# A nanobody against Bacillus thuringiensis thioredoxin

The starting design is a 126-residue nanobody with no dependable placement on its target, thioredoxin from Bacillus thuringiensis. Every structure and binding effect described here is computed, not measured.

Target sequence: MKVIKFFQKPCVPCNMLEDMLNGLGVKPDESYNVKEEDGMEKAGEFGVIKTPMLILLDDNGKEVQRYQGVGQTKVREILTKRGLI

Starting binder: QVQLQESGGGLVQAGGSLRLSCAASGGLSRGPAQAWFRQAPGKAREFAAGILLLTGSLDYEDSVKGRFTISRDNAKNTMYLQMNSLKPEDTAVYYCAAGRKLSLKMWKRPNKYSYWGKGTQVTVSS

Folding the sequences together gives this model.
């Protein structure tokens, strides 16, 4: 499984998610800044229209779950399914 | 399936105003960009105004800056183009468009948009 993150700067909720992940001592498998060309293209590929976004993919790259926001319960749920916590 | 429907076109005297609407159905809220393009007689379809939904960035073609305002009502899934101080040179068919395969450099190119309305005629008389 993979967890991919979409973010941008400036973005207060994006900073809150980053702080939460740092406090847990974990990193997503991939991070994409949507203010950069590759990040915008990747956001288009996954249909991401709002940041911050976490997307959980299975081993075949199929989307299992997504969450837009900074809610600890949902963030921890995704990280647990990935095995990062 | 995404479907786009324009409204609000018509005939107006120079200096007048029109407001175009683009109502969307289907998965439009999942696309990263929406835009208005226009095609004047004998010319290519050209970017007029657009919004990158993901970043909130707006952009306008130089000749419409300060006169046109793009906006969006997310609850109604509807994009608007307020056109003020209209000139005969603004006469064109106006198309709304939505795209899923966009880049920061090229999101103003019409070939980057997958979904198009039928167009609405705007005619500005002198």
């Amino acid at each position: 499984m993979k967890v991919i993150k979409f973010f941008q700067k400036p973005c207060v909720p994006c900073n809150m998610l980053e702080d939460m992940l740092n406090g847990l001592g974990v990193k997503p498998d991939e991070s994409y800044n949507v203010k950069e060309e590759d990040g915008m293209e990747k956001a288009g590929e996954f249909g991401v229209i709002k940041t911050p976004m976490l997307i959980l993919l299975d081993d075949n790259g199929k989307e299992v779950q997504r969450y837009q926001g900074v809610g600890q319960t949902k963030v921890r749920e995704i990280l647990t399914k990935r095995g990062l916590i | 399936q995404v479907q786009l429907q324009e409204s609000g076109g018509g005939l107006v005297q120079a200096g007048g105003s029109l407001r175009l609407s683009c109502a969307a159905s289907g998965g439009l809220s999942r696309g990263p960009a929406q835009a208005w393009f226009r095609q004047a007689p004998g010319k290519a379809r050209e970017f007029a105004a657009g919004i990158l939904l993901l970043t909130g960035s707006l952009d306008y073609e130089d000749s419409v800056k300060g006169r046109f305002t793009i906006s969006r009502d997310n609850a109604k899934n509807t994009m608007y183009l307020q056109m003020n101080s209209l000139k005969p040179e603004d006469t064109a068919v106006y198309y709304c468009a939505a795209g899923r395969k966009l880049s920061l450099k090229m999101w103003k190119r019409p070939n980057k948009y997958s979904y198009w309305g039928k167009g609405t005629q705007v005619t500005v008389s002198s």

Residues are numbered sequentially along each chain, not by an antibody scheme. Each round edits the baseline, the best binder so far, and is compared with it.

## The three binding loops

Round 1 changes Arg30 to Leu in CDR1 and Ser103 to Tyr in CDR3, neither with assignable contacts. These edits are expected to lower affinity for the target. The placement remains uncertain, so contacts offer no explanation.

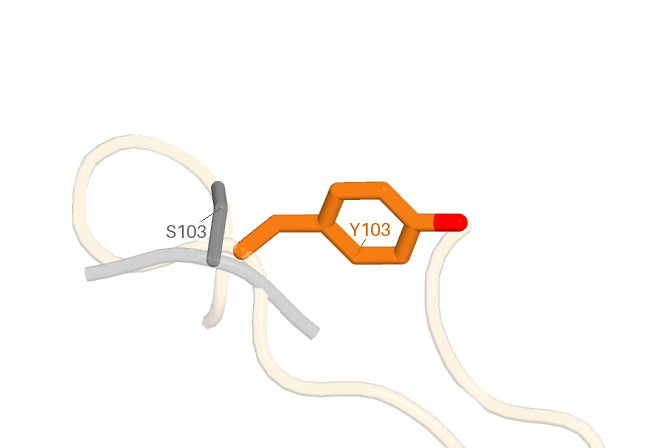
Ser103 to Tyr, with the old binder overlaid on the new pose: old side chains are gray, new ones orange and target residues blue, though none is near enough here. Each close-up shows one of several predicted models, with close polar atoms joined by dashes; some don't hold up in repeat predictions, and the text doesn't count them.

Round 2 tries Thr55 to Val and Leu58 to Thr in CDR2 of the same unplaced binder; binding holds about steady, per model. Val55 now rests on target Val34, Lys35 and Met40, while Thr58 finds no lasting partner. A pose emerges, but the baseline stays.

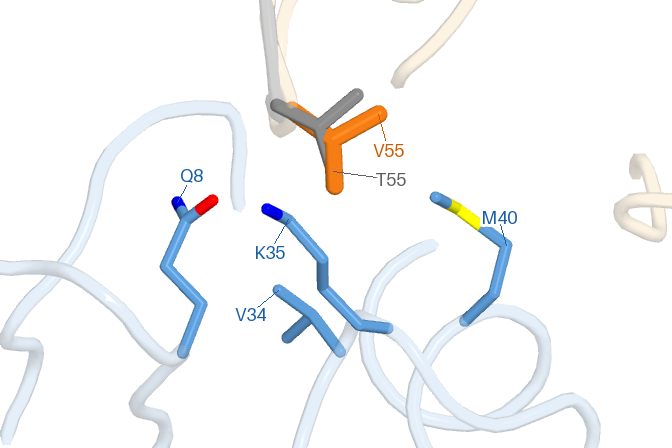
Thr55 to Val beside target Gln8, Val34, Lys35 and Met40.

Round 3 returns to the starting design. Under Thr55 to Val and, in CDR3, Lys101 to Arg, predicted binding is better, and both edits are kept. Val55, with a methyl in place of threonine's hydroxyl, again meets target Val34, Lys35 and Met40, plausibly suiting their nonpolar surfaces. Arg101 has no steady partner, so contacts do not explain why adding it, or retaining Leu58, beats round 2.

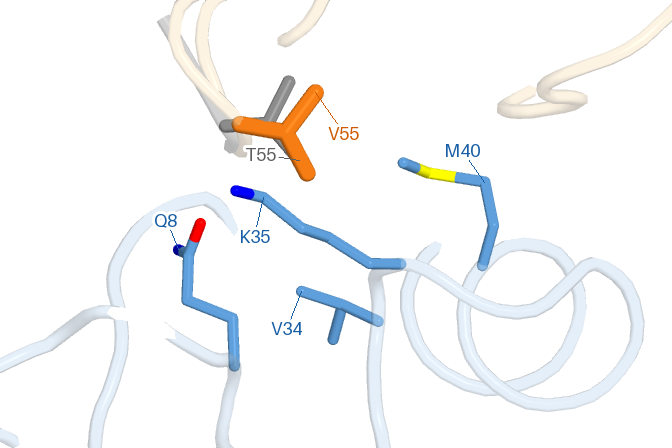
Thr55 to Val with target Gln8, Val34, Lys35 and Met40.

## Around target Met40 and Ile49

Round 4 changes Leu54 to Phe in CDR2 and Leu102 to Val in CDR3. Leu54 nestles among target Val34, Met40, Ile49 and Lys50, its backbone hydrogen-bonded to target Gln8. Leu102 lies on the target's helical Met40, Ala43 and Gly44. Modelled binding after these edits is weaker, and the pose becomes uncertain. A ring may crowd the first site, or the shorter valine may fall short of the second.

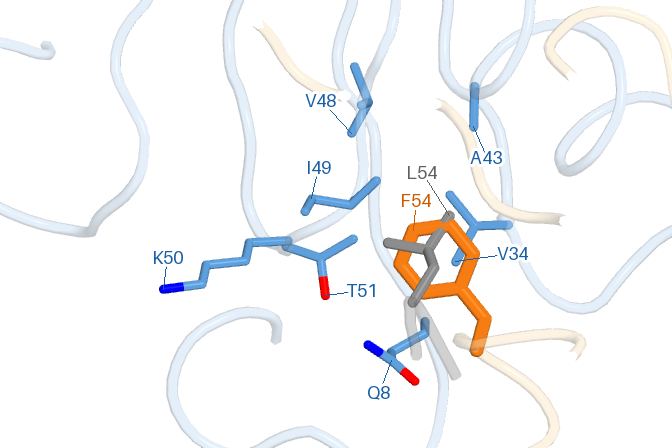
Leu54 to Phe amid target Gln8, Val34, Ile49 and Lys50.

Round 5 pairs Pro32 to Phe, where CDR1 leans on target Ile49, with Leu54 to Ala, between target Val34 and Ile49. The pair is expected to lower affinity sharply. No reliable pose survives. Alanine removes most of leucine's nonpolar surface, a likely cost, though replacing the rigid proline could also matter.

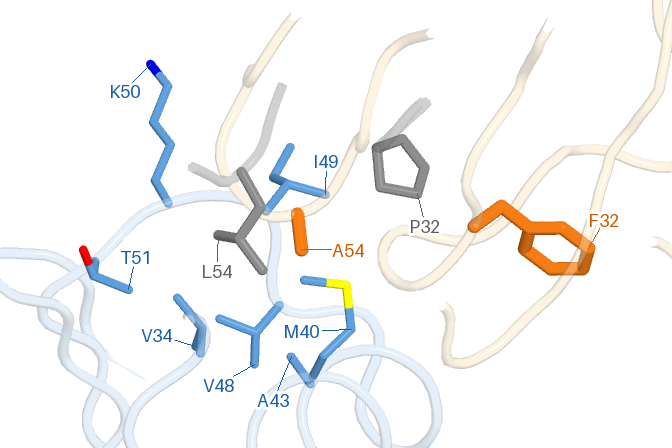
Leu54 to Ala and Pro32 to Phe, with target Val34, Met40, Ile49 and Lys50.

## CDR1, CDR3 and the target's helical face

Round 6 tries Gly31 to Phe in CDR1 and Arg100 to Val in CDR3. Gly31 has no regular partner, and Arg100 only grazes target Gly44. Binding rises, per model, and both edits join the baseline. Phe31 likewise lacks a partner and Val100 still grazes Gly44, so contacts leave the gain unexplained. Less flexible loops are one possibility.

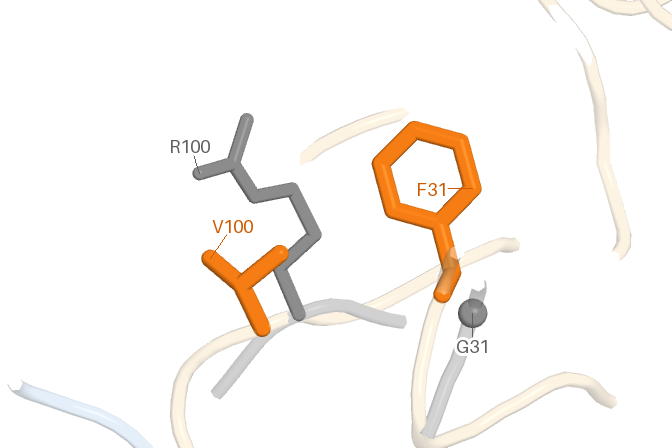
Arg100 to Val and Gly31 to Phe, with no target residue close enough to draw.

Round 7 changes Pro32 to Gly and Leu102 to Phe. The proline rests on target Ile49, the leucine on target Met40 and Gly44. Under these edits, predicted binding is worse. Gly32 lets go of Ile49, and Phe102 merely brushes target Met40 and Glu41. Binder Arg101 gains target Gly44 and Glu45, and binder Lys105 gains target Glu37, apparently too little to repay the lost packing.

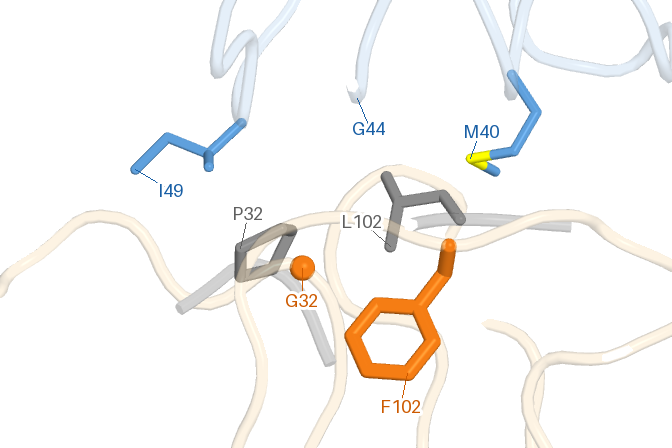
Leu102 to Phe and Pro32 to Gly, with target Met40, Gly44 and Ile49.

Round 8 combines Leu102 to Phe with Leu104 to Ile. Leu104 lies along target Lys35, Glu36, Glu37 and Met40, with a backbone hydrogen bond to Glu37. Computed binding after the edits is weaker. Ile104 keeps that bond but loses its packing against Glu37, and Phe102 again only skims Met40 and Glu41. Either looser fit could be responsible.

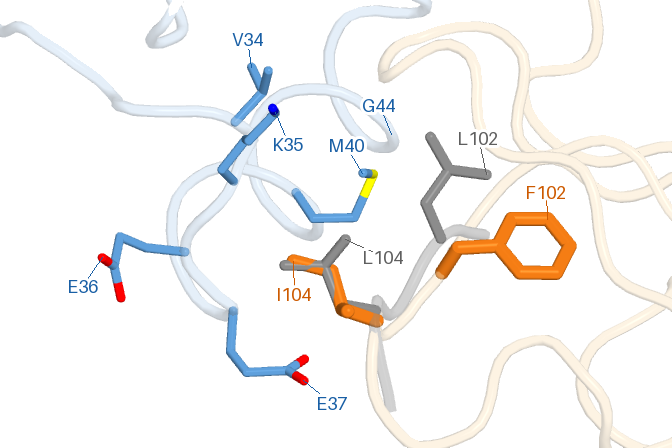
Leu104 to Ile and Leu102 to Phe, with target Lys35, Glu36, Glu37, Met40 and Gly44.

Round 9 joins Arg30 to Ser, at a faint contact with target Ile49, with Leu102 to Phe. These edits are expected to lower affinity. Ser30 keeps the faint contact, while Phe102 again trades packing on target Met40 and Gly44 for a glancing touch. That recurring loss suggests the ring seats poorly in these variants, though it is never tested alone.

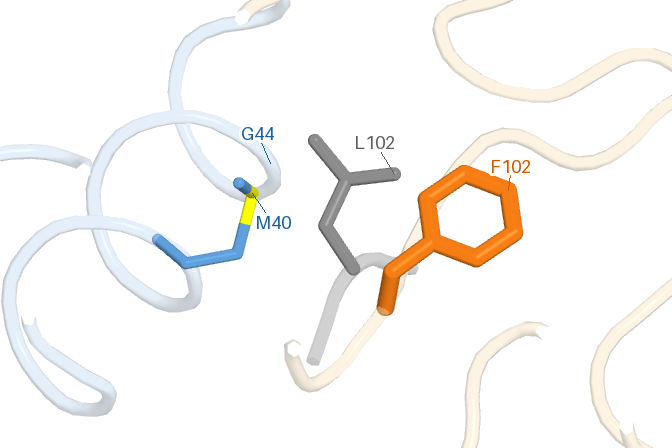
Leu102 to Phe beside target Met40 and Gly44.

## The leucines of CDR2 and CDR3

Round 10 tries Arg30 to Gln and Leu54 to His. Arg30 brushes target Ile49, while Leu54 sits among target Val34, Met40, Val48, Ile49 and Lys50. Binding drops steeply, per model, and the placement becomes unreliable. A polar ring probably suits this largely hydrophobic patch poorly.

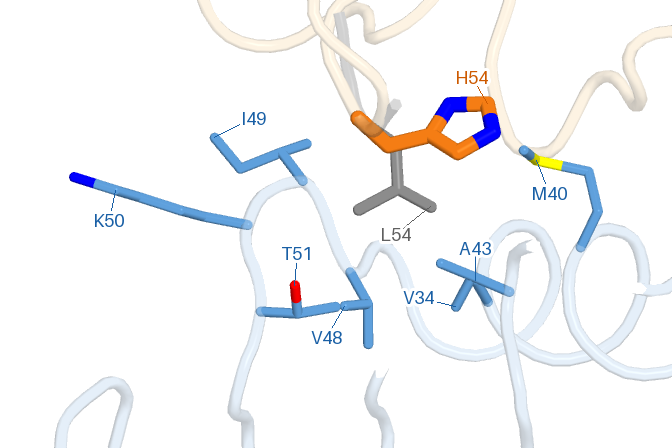
Leu54 to His, overlaid on the earlier pose, with target Val34, Met40, Val48 and Ile49.

Round 11 changes Leu54 to Trp and Leu102 to Val, replacing leucines that share target Met40. Under these edits, predicted binding is far worse. No trustworthy contacts remain, but as in round 4, excess bulk at 54 or insufficient reach at 102 could be the cause.

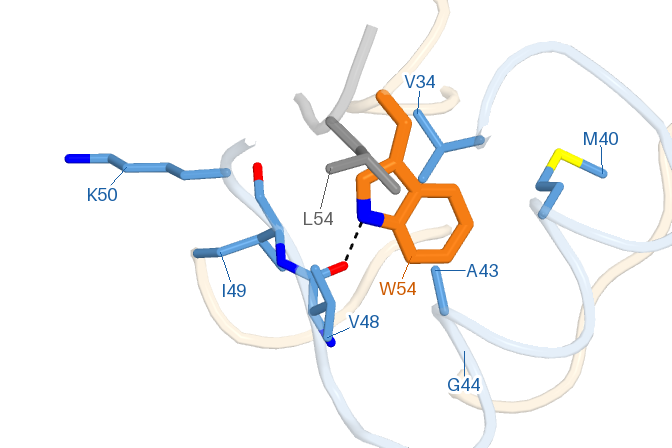
Leu54 to Trp among target Val34, Met40, Gly44 and Ile49.

Round 12 changes Leu54 to Glu, on the hydrophobic patch, and Val100 to Asp, at the fringe of target Gly44. Modelled binding afterward is much weaker, with no settled pose. Burying a carboxylate is generally costly, and the added negative charge may also repel the target's helical glutamates.

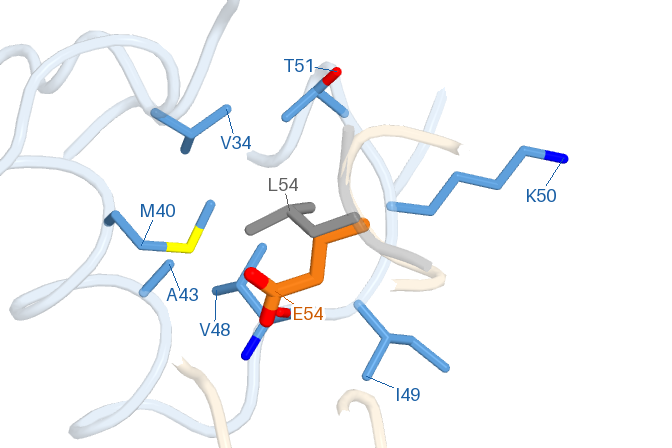
Leu54 to Glu, overlaid on the earlier pose, with target Val34, Met40, Ile49 and Lys50.

Round 13 changes Ser103 to Tyr and Leu104 to His. Both old residues hydrogen-bond to target Glu37, the leucine through its backbone while its side chain meets target Met40 and neighbors. The edits are expected to lower affinity greatly. The pose is lost to uncertainty; tyrosine may be too large for serine's role, or histidine too polar for leucine's.

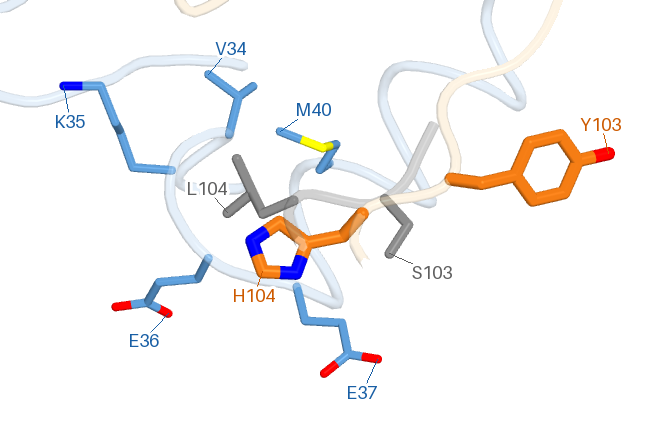
Leu104 to His and Ser103 to Tyr, with target Lys35, Glu36, Glu37 and Met40.

Round 14 tries Leu52 to Phe in CDR2 and Leu102 to Phe, where both leucines press on target Met40. Binding drops sharply, per model. The binder can no longer be placed reliably, perhaps because two rings cannot fit around the same methionine.

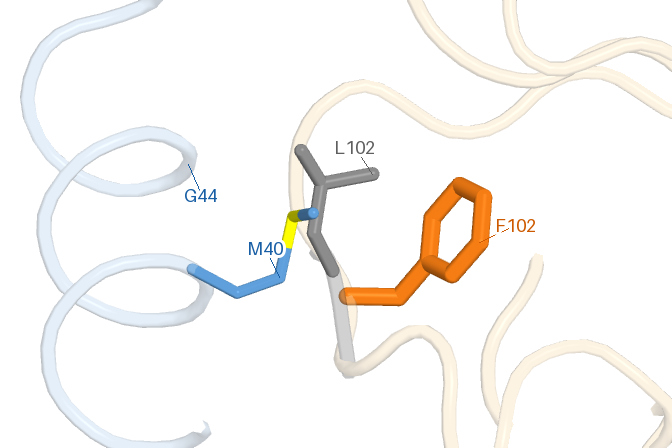
Leu102 to Phe, overlaid on the earlier pose, with target Met40 and Gly44.

Round 15 changes Ser57 to Lys in CDR2 and Leu102 to Phe. Ser57 has no lasting partner, and Leu102 covers target Met40 and Gly44. Under this pair, predicted binding is better, and both edits carry forward.

Phe102 now settles on target Met40, Ala43 and Gly44, with a backbone-to-backbone hydrogen bond to Gly44. Small alanine and glycine plausibly leave room for a ring. The interface also shifts: binder Ser103 switches its hydrogen bond from target Glu37 to Glu41, the backbone of binder Leu104 bonds to Glu41 too, and binder Pro32 reaches target Gly47. Binder Leu54 loses its bond to target Gln8, and binder Val55 leaves target Val34. Since Phe102 accompanies four earlier losses, its value seems to depend on this altered seating. Lys57 makes no steady contact, so its part is unexplained.

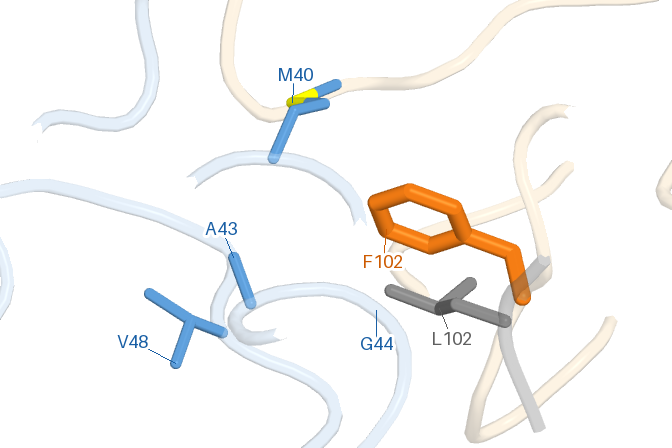
Leu102 to Phe, with the old binder overlaid on the new pose, beside target Met40, Ala43, Gly44 and Val48.

## The target's Ile49 loop and the rim

Round 16 changes Pro32 to Met and Leu54 to Tyr. Pro32 touches target Gly47 and Ile49, and Leu54 still covers the hydrophobic patch. Computed binding after these edits is much weaker. Met32 adds target Gly44. Tyr54 meets target Ala43 and Ile49 and hydrogen-bonds to the backbone of target Val48, but abandons Val34, Met40 and Lys50. Binder Leu52 and Phe102 also lose Met40, and binder Val55 loses target Lys35. Binder Arg30 gains packing on Ile49 and binder Arg101 on target Phe46, but Arg101 also nears the like charge of target Arg66. New peripheral contacts apparently cannot replace the cluster around Met40.

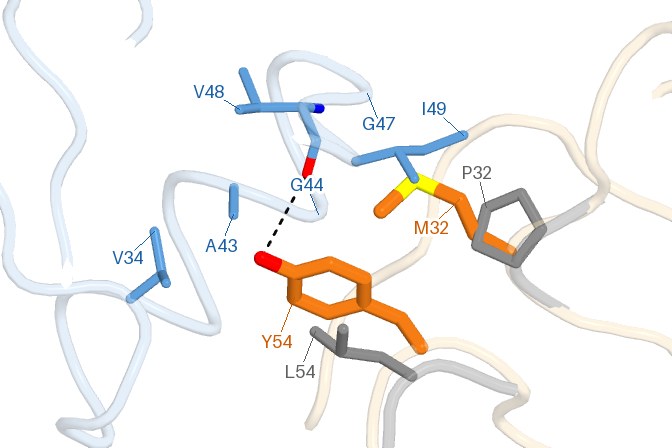
Leu54 to Tyr and Pro32 to Met, with the old binder overlaid on the new pose, beside target Ala43, Gly44, Gly47, Val48 and Ile49.

Round 17 pairs Leu54 to Tyr, on the same patch, with Lys105 to Asn, where CDR3 just reaches target Glu41. The edits are expected to lower affinity severely. No dependable pose results, and the parallel with round 16 suggests that tyrosine fits badly here.

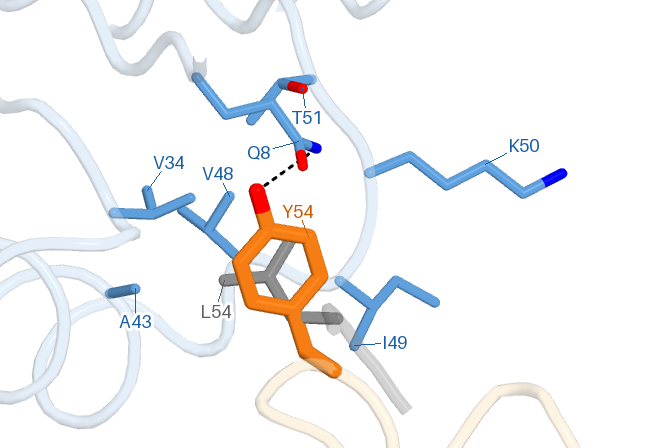
Leu54 to Tyr amid target Gln8, Val34, Val48 and Ile49.

Round 18 tries Leu53 to Val in CDR2 and Met106 to Thr in CDR3. Leu53 grazes target Ile49, and Met106 has no consistent partner. Binding rises, per model, and both edits are kept. Val53 still grazes Ile49 and Thr106 remains unpartnered, so contacts do not account for the gain.

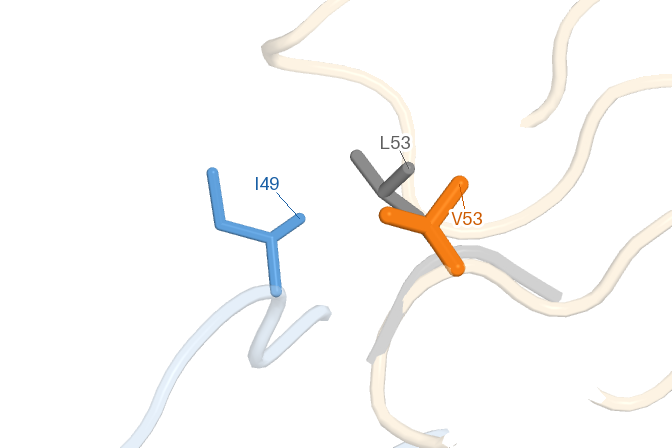
Leu53 to Val beside target Ile49.

## The whole interface

Round 18 yields the best design overall, carrying Gly31 to Phe, Leu53 to Val, Thr55 to Val, Ser57 to Lys, Arg100 to Val, Lys101 to Arg, Leu102 to Phe and Met106 to Thr. It is predicted to bind far better than the start, with moderate confidence in its interface.

Final binder: QVQLQESGGGLVQAGGSLRLSCAASGGLSRFPAQAWFRQAPGKAREFAAGILVLVGKLDYEDSVKGRFTISRDNAKNTMYLQMNSLKPEDTAVYYCAAGVRFSLKTWKRPNKYSYWGKGTQVTVSS

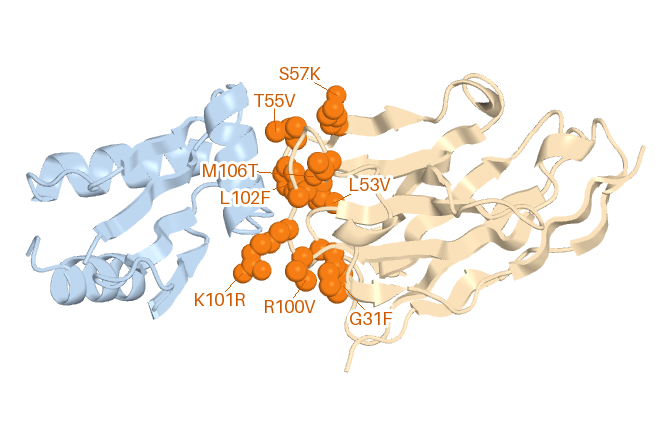
The final complex, with the target pale blue, the binder pale orange and side chains that differ from the start as orange spheres.

The predictions favor a binder that surrounds target Met40 with hydrophobic side chains, here Leu52, Leu54, Val55, Phe102 and Leu104. Position 54 appears to need a medium-sized aliphatic residue that also reaches target Val34 and the Ile49 loop. Position 102 accepts leucine, or phenylalanine when the ring seats against target Met40 and Gly44.

Around this core, the favored binder has a compact Pro32 on target Gly47 and Ile49, and hydrogen-bond donors facing the helical surface: Arg101 for the backbone of target Glu45, and the small Ser103 and the Leu104 backbone for target Glu41. Edits with little direct contact feature in every predicted gain, so such positions merit exploration.

The predictions disfavor tiny, aromatic or charged residues at binder position 54, replacing Pro32 or Leu104, tyrosine at 103, valine at 102, and rings at both 52 and 102. Because edits always come in pairs, these warnings are inferences, best supported at position 54.